The starting design was a 113-residue nanobody with no confidently predicted way of sitting on its target, a CbtA family toxin (or one domain of it) from a Morganella toxin–antitoxin system. All structures and effects on binding here are estimates from computation, not measurements.

Target: MNNTAVPASPAAVWQTQLTYLLQQHYGLTLNDTEFSDERVIEACLSRGMSLCEALNAFAEKYALVRTDRRNNGITEPSHSITATDILRARKATGLTVHRRTHTTSRYTSV

Starting nanobody: DVQLVESGGGLVQPGGSLRLSCAASESIFGRSAMAWYRQGPGEQRELVAVIFILGRAGYADSVKGRFTISRDNAKNMVYLLMSNLRPEDTAVYYCNRGGREPWGQGTQVTVSS

The two are predicted to dock like this:
């Protein structure tokens, strides 16, 4: 029996979304971060940490500067990842192919 | 497996320059951001500069405009060019992957007249 289709793990979903966010907003690759190791992501998930929180901790650790912010010279722009950025990443990376992560069984009847 | 070897430190006068080198094993270097840290006498180790795999760099405010980090992916080398050195730059300098084990022995930089 060769490979059957296997749903992406939560860690693999994170890696897809982090790859998009890092490239779009910081010009970085996943391999520039500790998140290239799925075990790091699994630890974050077990603590209930969001992807946004994890990426922002990384960005703060290295004082990252967004490549997609305009500096208007009046106020120092925020370089953090926002909820809007996360929503855009979900849309761009394939809500149509990751039903389990989008619609998770946890949304079933209350 | 060769871990991390820092070199290029020495005694230099204020205003002088030094170029630090770091040789790292492929298992440490080839897929990671690399950084220089320093530890002065009685101080905690602090981040000085970081270089990402595609070449974007970041610097501590205390060294911006004076230090330049670079990498040579073909040779698994990281460099720190230090210019306009000041006495407060005196420290042991360490090359590392994001603050994680392993650490090298470091290379001493002493800035004194």

Residues were numbered sequentially along each chain, not by an antibody scheme, and every mutation was in the nanobody.

## Mutant 1: position 53

Serine was put in place of CDR2's Ile53, which had no reliable contacts. Predicted binding improved greatly, making this the current lead. Ser53 hydrogen-bonded to target Asp32 through both backbone and side chain, and its hydroxyl probably suited the carboxylate better than a hydrocarbon had.

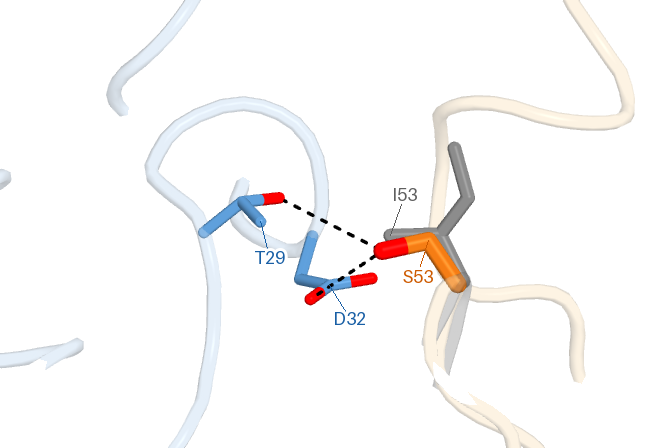
Serine in place of Ile53 near Thr29 and Asp32, with the old side chain gray, the new orange and target residues blue. These views use one predicted model apiece and draw its polar contacts as dashes; the text follows the consensus of the predictions, so the two can differ.

## Mutant 2: positions 32, 33, 58 and 98

Histidine replaced Ser32, which grazed target Asn31 and Asp32, and glycine replaced Ala33, which packed and backbone-bonded against Asp32. Asparagine replaced the uninvolved Gly58, and valine replaced Gly98, whose backbone bonded to target Tyr62. The modelled complex appeared more stable, and all four mutations were carried forward.

His32 bonded to the target's Asn31 backbone and Asn58 to its Tyr62 and Ala63 backbone, while Gly33 kept its bond. Val98 packed against target Phe58 and Tyr62, and Gly99 took over the bond to Tyr62. Nanobody Arg31, Phe52 and Arg100 each lost a contact. Covering the aromatic rings plausibly helped, but no mutation could be credited alone.

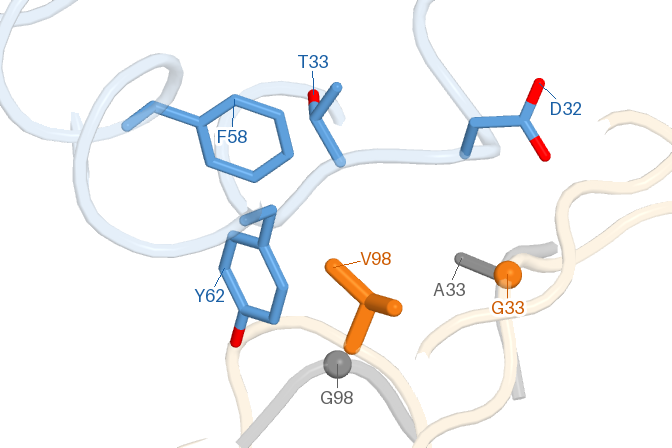
Valine in place of Gly98 and glycine in place of Ala33, near target Asp32, Phe58 and Tyr62.

## Mutant 3: position 99

Isoleucine replaced Gly99 in CDR3, whose backbone bonded to target Tyr62. The prediction read as a loss in affinity. Ile99 packed on target Glu34 and Arg100 gained a salt bridge to target Asp37, but the Tyr62 bond disappeared, perhaps because the bulkier residue reshaped the loop.

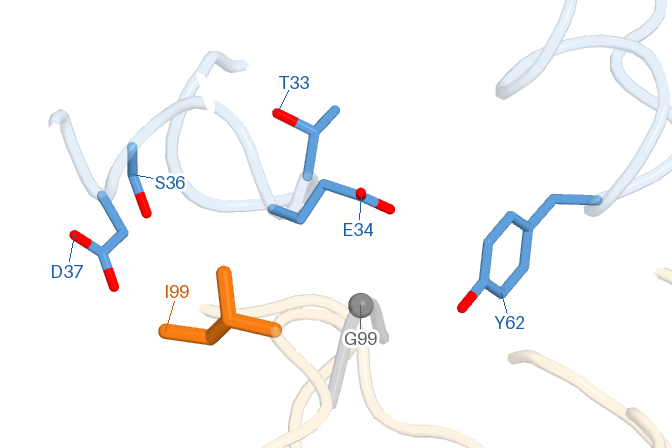
Isoleucine in place of Gly99, near target Glu34, Asp37 and Tyr62.

## Mutant 4: positions 32, 52, 98 and 99

Leucine replaced His32, bonded to target Asn31, and valine replaced Phe52, packed against target Leu28, Asp32 and Leu64. Arginine replaced Val98 and tyrosine replaced Gly99, both partners of target Tyr62. Affinity was expected to fall sharply. No dependable pose remained, and the blame could not be apportioned.

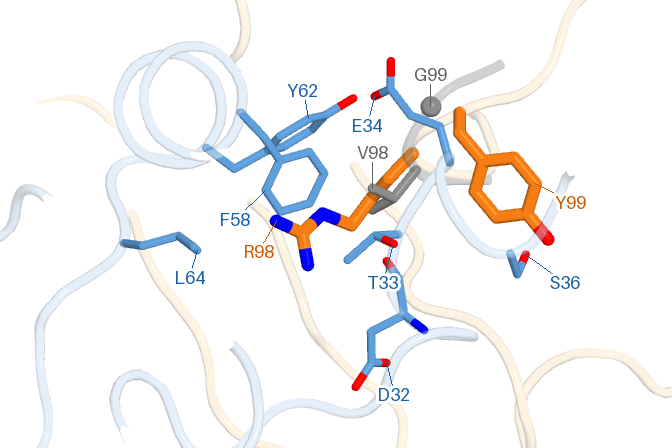
Arginine in place of Val98 and tyrosine in place of Gly99, overlaid on the lead's pose near target Phe58 and Tyr62.

## Mutant 5: position 52

Arginine alone replaced Phe52, the CDR2 ring lying against target Leu28, Asp32 and Leu64. The target was predicted to be held far more weakly, with no settled orientation. A charged group was probably ill suited to the two leucines, despite the nearby aspartate.

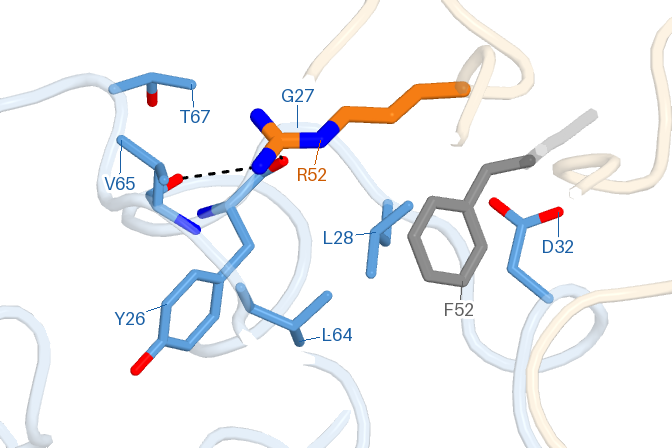
Arginine in place of Phe52, near target Leu28, Asp32 and Leu64.

## Mutant 6: position 53

Valine replaced Ser53, which bonded twice to target Asp32. Computed binding deteriorated greatly. Val53 kept the backbone bond but could only pack against the aspartate. Like the original isoleucine, it lacked a hydroxyl for the carboxylate, the likely reason both fared poorly.

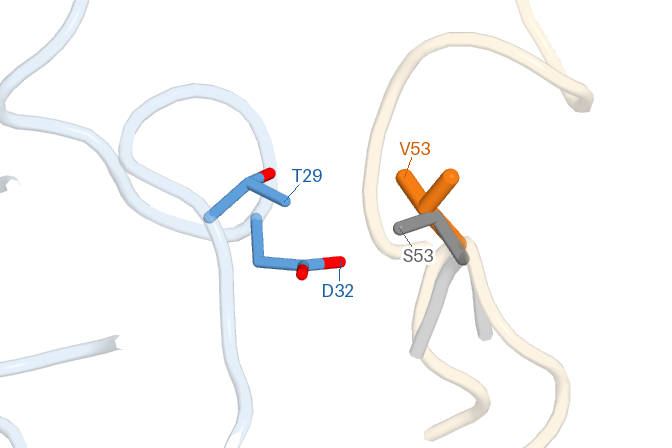
Valine in place of Ser53, near target Thr29 and Asp32.

## Mutant 7: positions 52 and 99

Leucine replaced Phe52, which covered the target's leucine pair, and alanine replaced Gly99, bonded to target Tyr62. The predicted complex appeared far less stable and had no reliable geometry. Either reduced packing or a stiffer CDR3 could have been responsible.

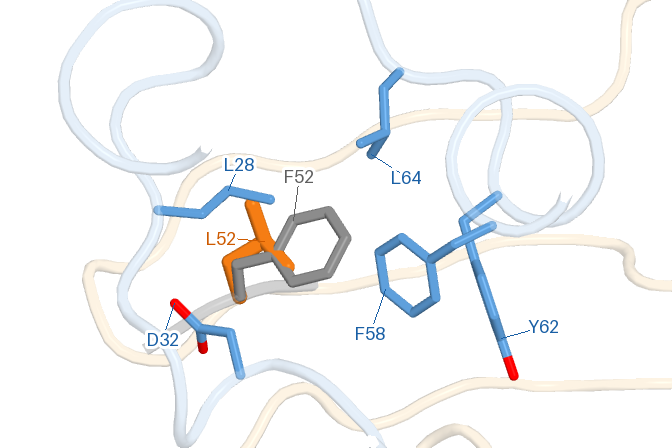
Leucine in place of Phe52, overlaid on the lead's pose near target Leu28, Asp32 and Leu64.

## Mutant 8: positions 53 and 56

Glycines replaced Ser53, the partner of target Asp32, and Arg56, which bonded to the target's Tyr26 backbone and packed on Thr67. The likely result was a loss in predicted affinity. Gly53 retained only the backbone bond and Gly56 made no lasting contact, although His32 gained packing on target Asn31. Either missing side chain might have mattered.

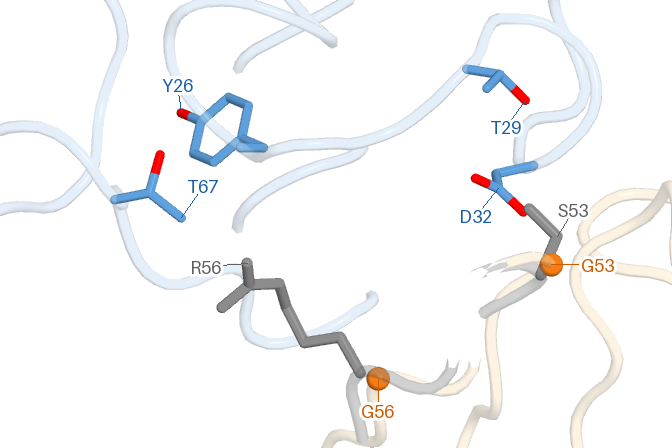
Glycines in place of Ser53 and Arg56, near target Tyr26, Asp32 and Thr67.

## Mutant 9: position 33

Asparagine replaced Gly33 in CDR1, whose backbone bonded to target Asp32. Affinity was expected to drop steeply, and no clear pose emerged. So close an approach probably left little room for a side chain beyond the earlier alanine.

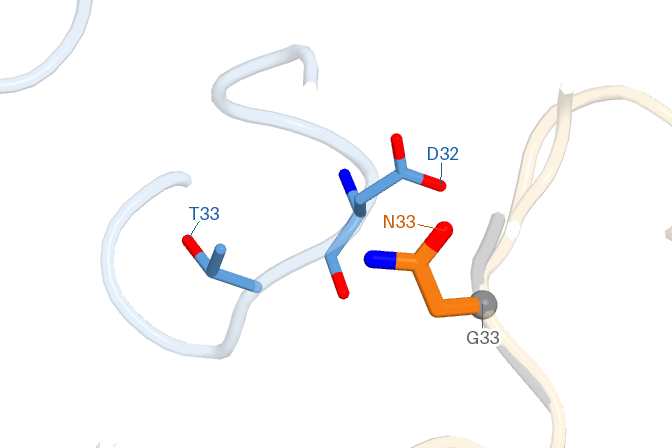
Asparagine in place of Gly33, overlaid on the lead's pose near target Asp32 and Thr33.

## Mutant 10: positions 54 and 56

Tryptophan replaced Leu54, which brushed target Gly27, and tyrosine replaced Arg56, which reached target Tyr26 and Thr67. The model suggested a weaker hold. Trp54 bonded to the Gly27 backbone and packed on Leu28, while Tyr56 only skimmed target Ala63 to Val65. The new contacts apparently did not repay the cost of fitting two rings or losing the arginine.

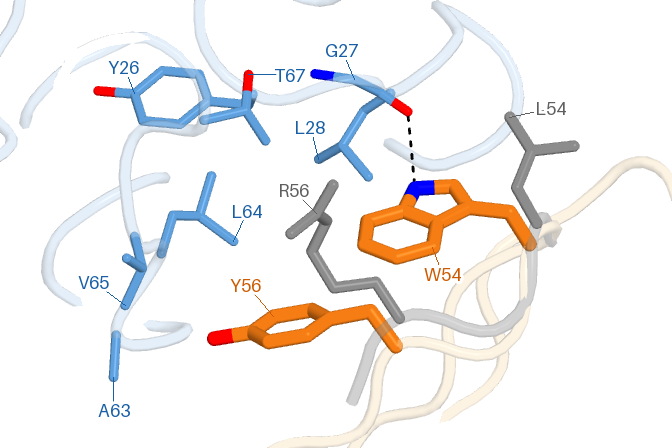
Tryptophan in place of Leu54 and tyrosine in place of Arg56, near target Tyr26, Gly27, Leu28 and Leu64.

## Mutant 11: position 33

Leucine replaced Gly33, the backbone partner of target Asp32. Predicted binding deteriorated greatly, leaving no trustworthy pose. Polar and nonpolar side chains had now fared alike here, pointing to size as the obstacle.

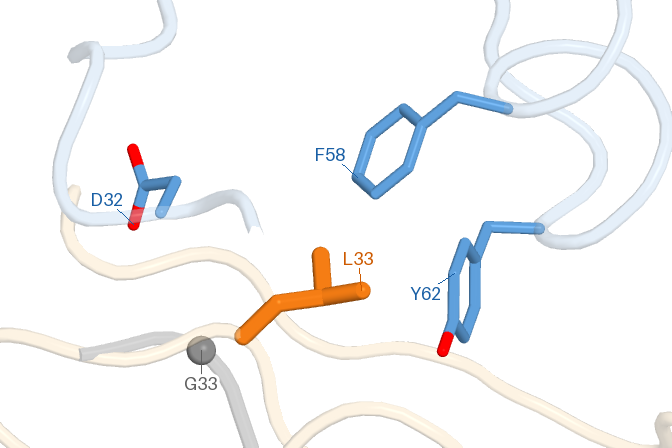
Leucine in place of Gly33, near target Asp32, Phe58 and Tyr62.

## Mutant 12: positions 30 and 58

Arginines replaced Gly30, which had no steady contact, and Asn58, bonded to the target's Tyr62 and Ala63 backbone. The modelled complex appeared more stable and became the current lead. Arg58 kept the Ala63 bond and reached target Val65, while His32 traded its bond to target Asn31 for packing. Arg30 found no steady partner, so the longer reach at 58 was a plausible but unproven explanation.

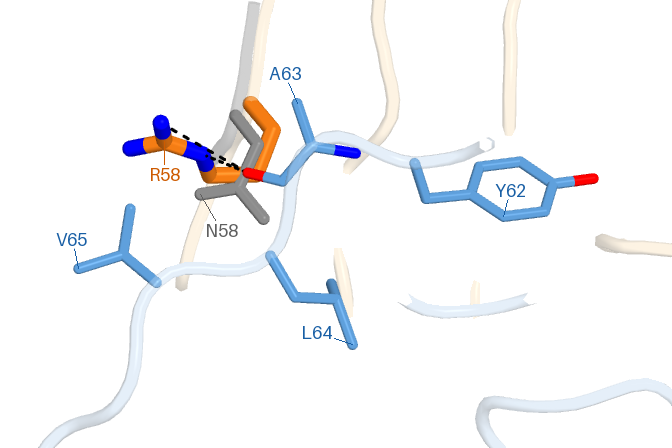
Arginine in place of Asn58, near target Tyr62, Ala63 and Val65.

## Mutant 13: positions 32, 58, 98 and 101

Serine replaced His32, packed on target Asn31, and leucine replaced Arg58, which met target Ala63 and Val65. Glutamine replaced Val98, lying against target Phe58 and Tyr62, and aspartate replaced the uninvolved Glu101. The prediction read as a large loss in affinity.

Gln98 bonded to target Asp32 and Tyr62, and CDR2 gained contacts with target Thr29 and Val65. However, Ser32 made only glancing contact, Leu58 merely packed on target Leu64, and framework Tyr37 lost its bond to Tyr62. The added hydrogen bonds seemingly could not offset these losses and the uncovering of target Phe58.

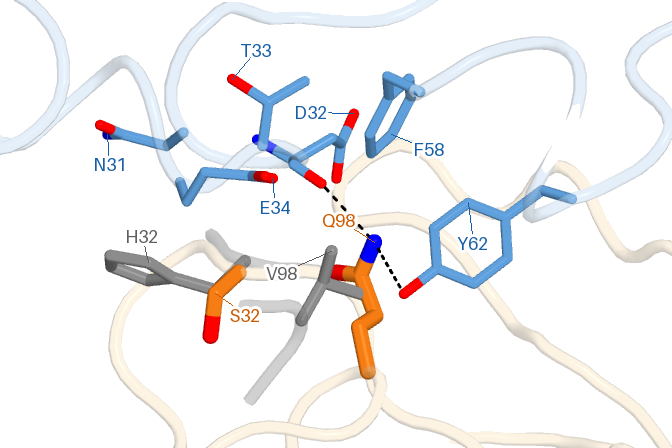
Glutamine in place of Val98 and serine in place of His32, near target Asn31, Asp32, Phe58 and Tyr62.

## Mutant 14: positions 56 and 98

Alanine replaced Arg56, bonded to target Tyr26, and isoleucine replaced Val98, packed on target Phe58 and Tyr62. Affinity was expected to stay about level, and the lead was retained. Ala56 lost contact, whereas Ile98 kept both rings and added target Thr33. Either both mutations were harmless or their effects cancelled.

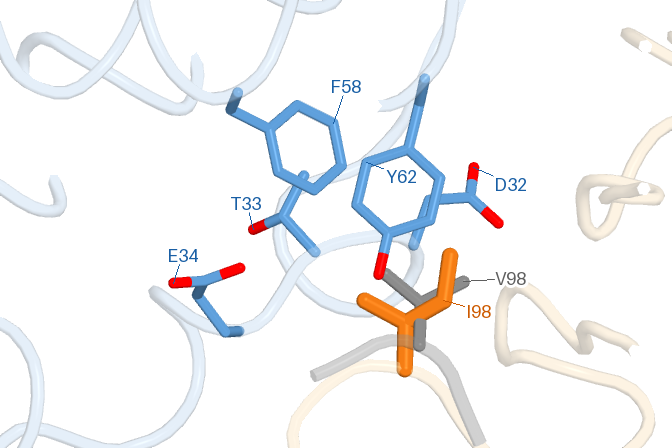
Isoleucine in place of Val98, near target Thr33, Phe58 and Tyr62.

## Mutant 15: position 52

Leucine alone replaced Phe52, still packed against target Leu28, Asp32 and Leu64. The predicted hold was far weaker, with no definite pose. Hydrophobicity alone seemed insufficient, and the ring's breadth probably mattered.

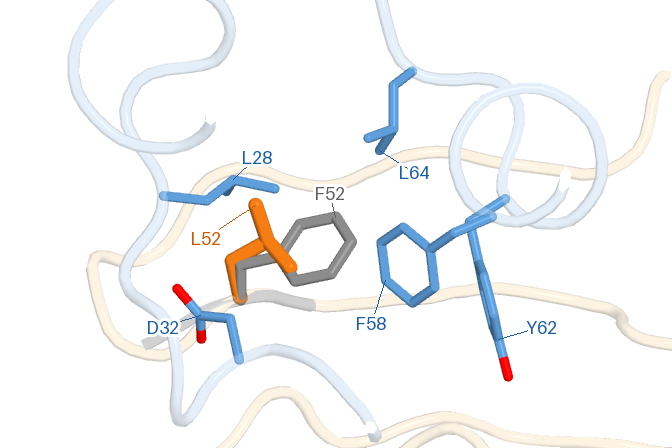
Leucine in place of Phe52, overlaid on the lead's pose near target Leu28, Asp32 and Leu64.

## Mutant 16: position 52

Glycine replaced Phe52, removing the ring from those same target residues. Computed binding deteriorated greatly and the pose again became uncertain, presumably because nothing covered the leucines.

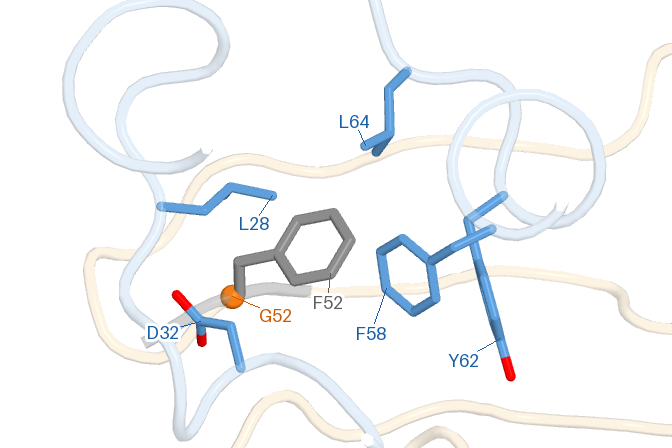
Glycine in place of Phe52, overlaid on the lead's pose near target Leu28, Asp32 and Leu64.

## Mutant 17: positions 56 and 58

Threonine replaced Arg56, bonded to target Tyr26, and glycine replaced Arg58, which met target Ala63 and Val65. The modelled complex appeared less stable. Both new residues only brushed the target. Since mutant 14 had tolerated losing Arg56, suspicion fell on position 58, although it was not isolated.

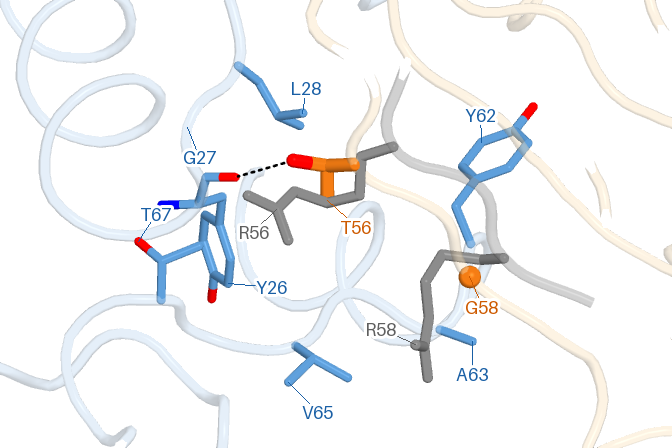
Threonine in place of Arg56 and glycine in place of Arg58, near target Tyr26, Ala63 and Val65.

## What the predictions favored

The best design was mutant 12, with a confident interface and far better predicted binding than the start. It carried Arg30, His32, Gly33, Ser53, Arg58 and Val98.

Final nanobody: DVQLVESGGGLVQPGGSLRLSCAASESIFRRHGMAWYRQGPGEQRELVAVIFSLGRARYADSVKGRFTISRDNAKNMVYLLMSNLRPEDTAVYYCNRVGREPWGQGTQVTVSS

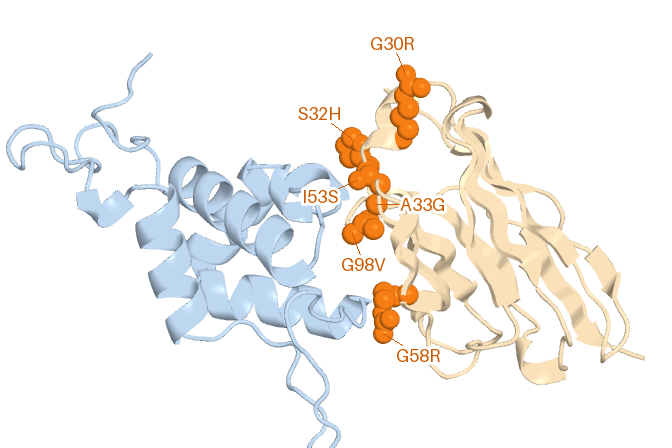
The final complex, with the target pale blue, the nanobody pale orange and side chains differing from the start as orange spheres.

The interface centered on target Asp32 and Tyr62. Around Asp32 and the neighboring leucines, the predictions favored a small hydrogen-bonding side chain at nanobody position 53, minimal bulk at 33 and phenylalanine at 52. Around Tyr62, they favored valine or perhaps isoleucine at 98, alongside the untested Tyr37, Leu47 and Val50. Arginine at 58 appeared useful for reaching the target's Ala63 backbone and Val65, while Arg56 seemed more negotiable.

The predictions argued against replacing Phe52 with smaller or charged residues, placing branched hydrocarbons at 53, enlarging position 33 beyond alanine, or adding bulk at 99.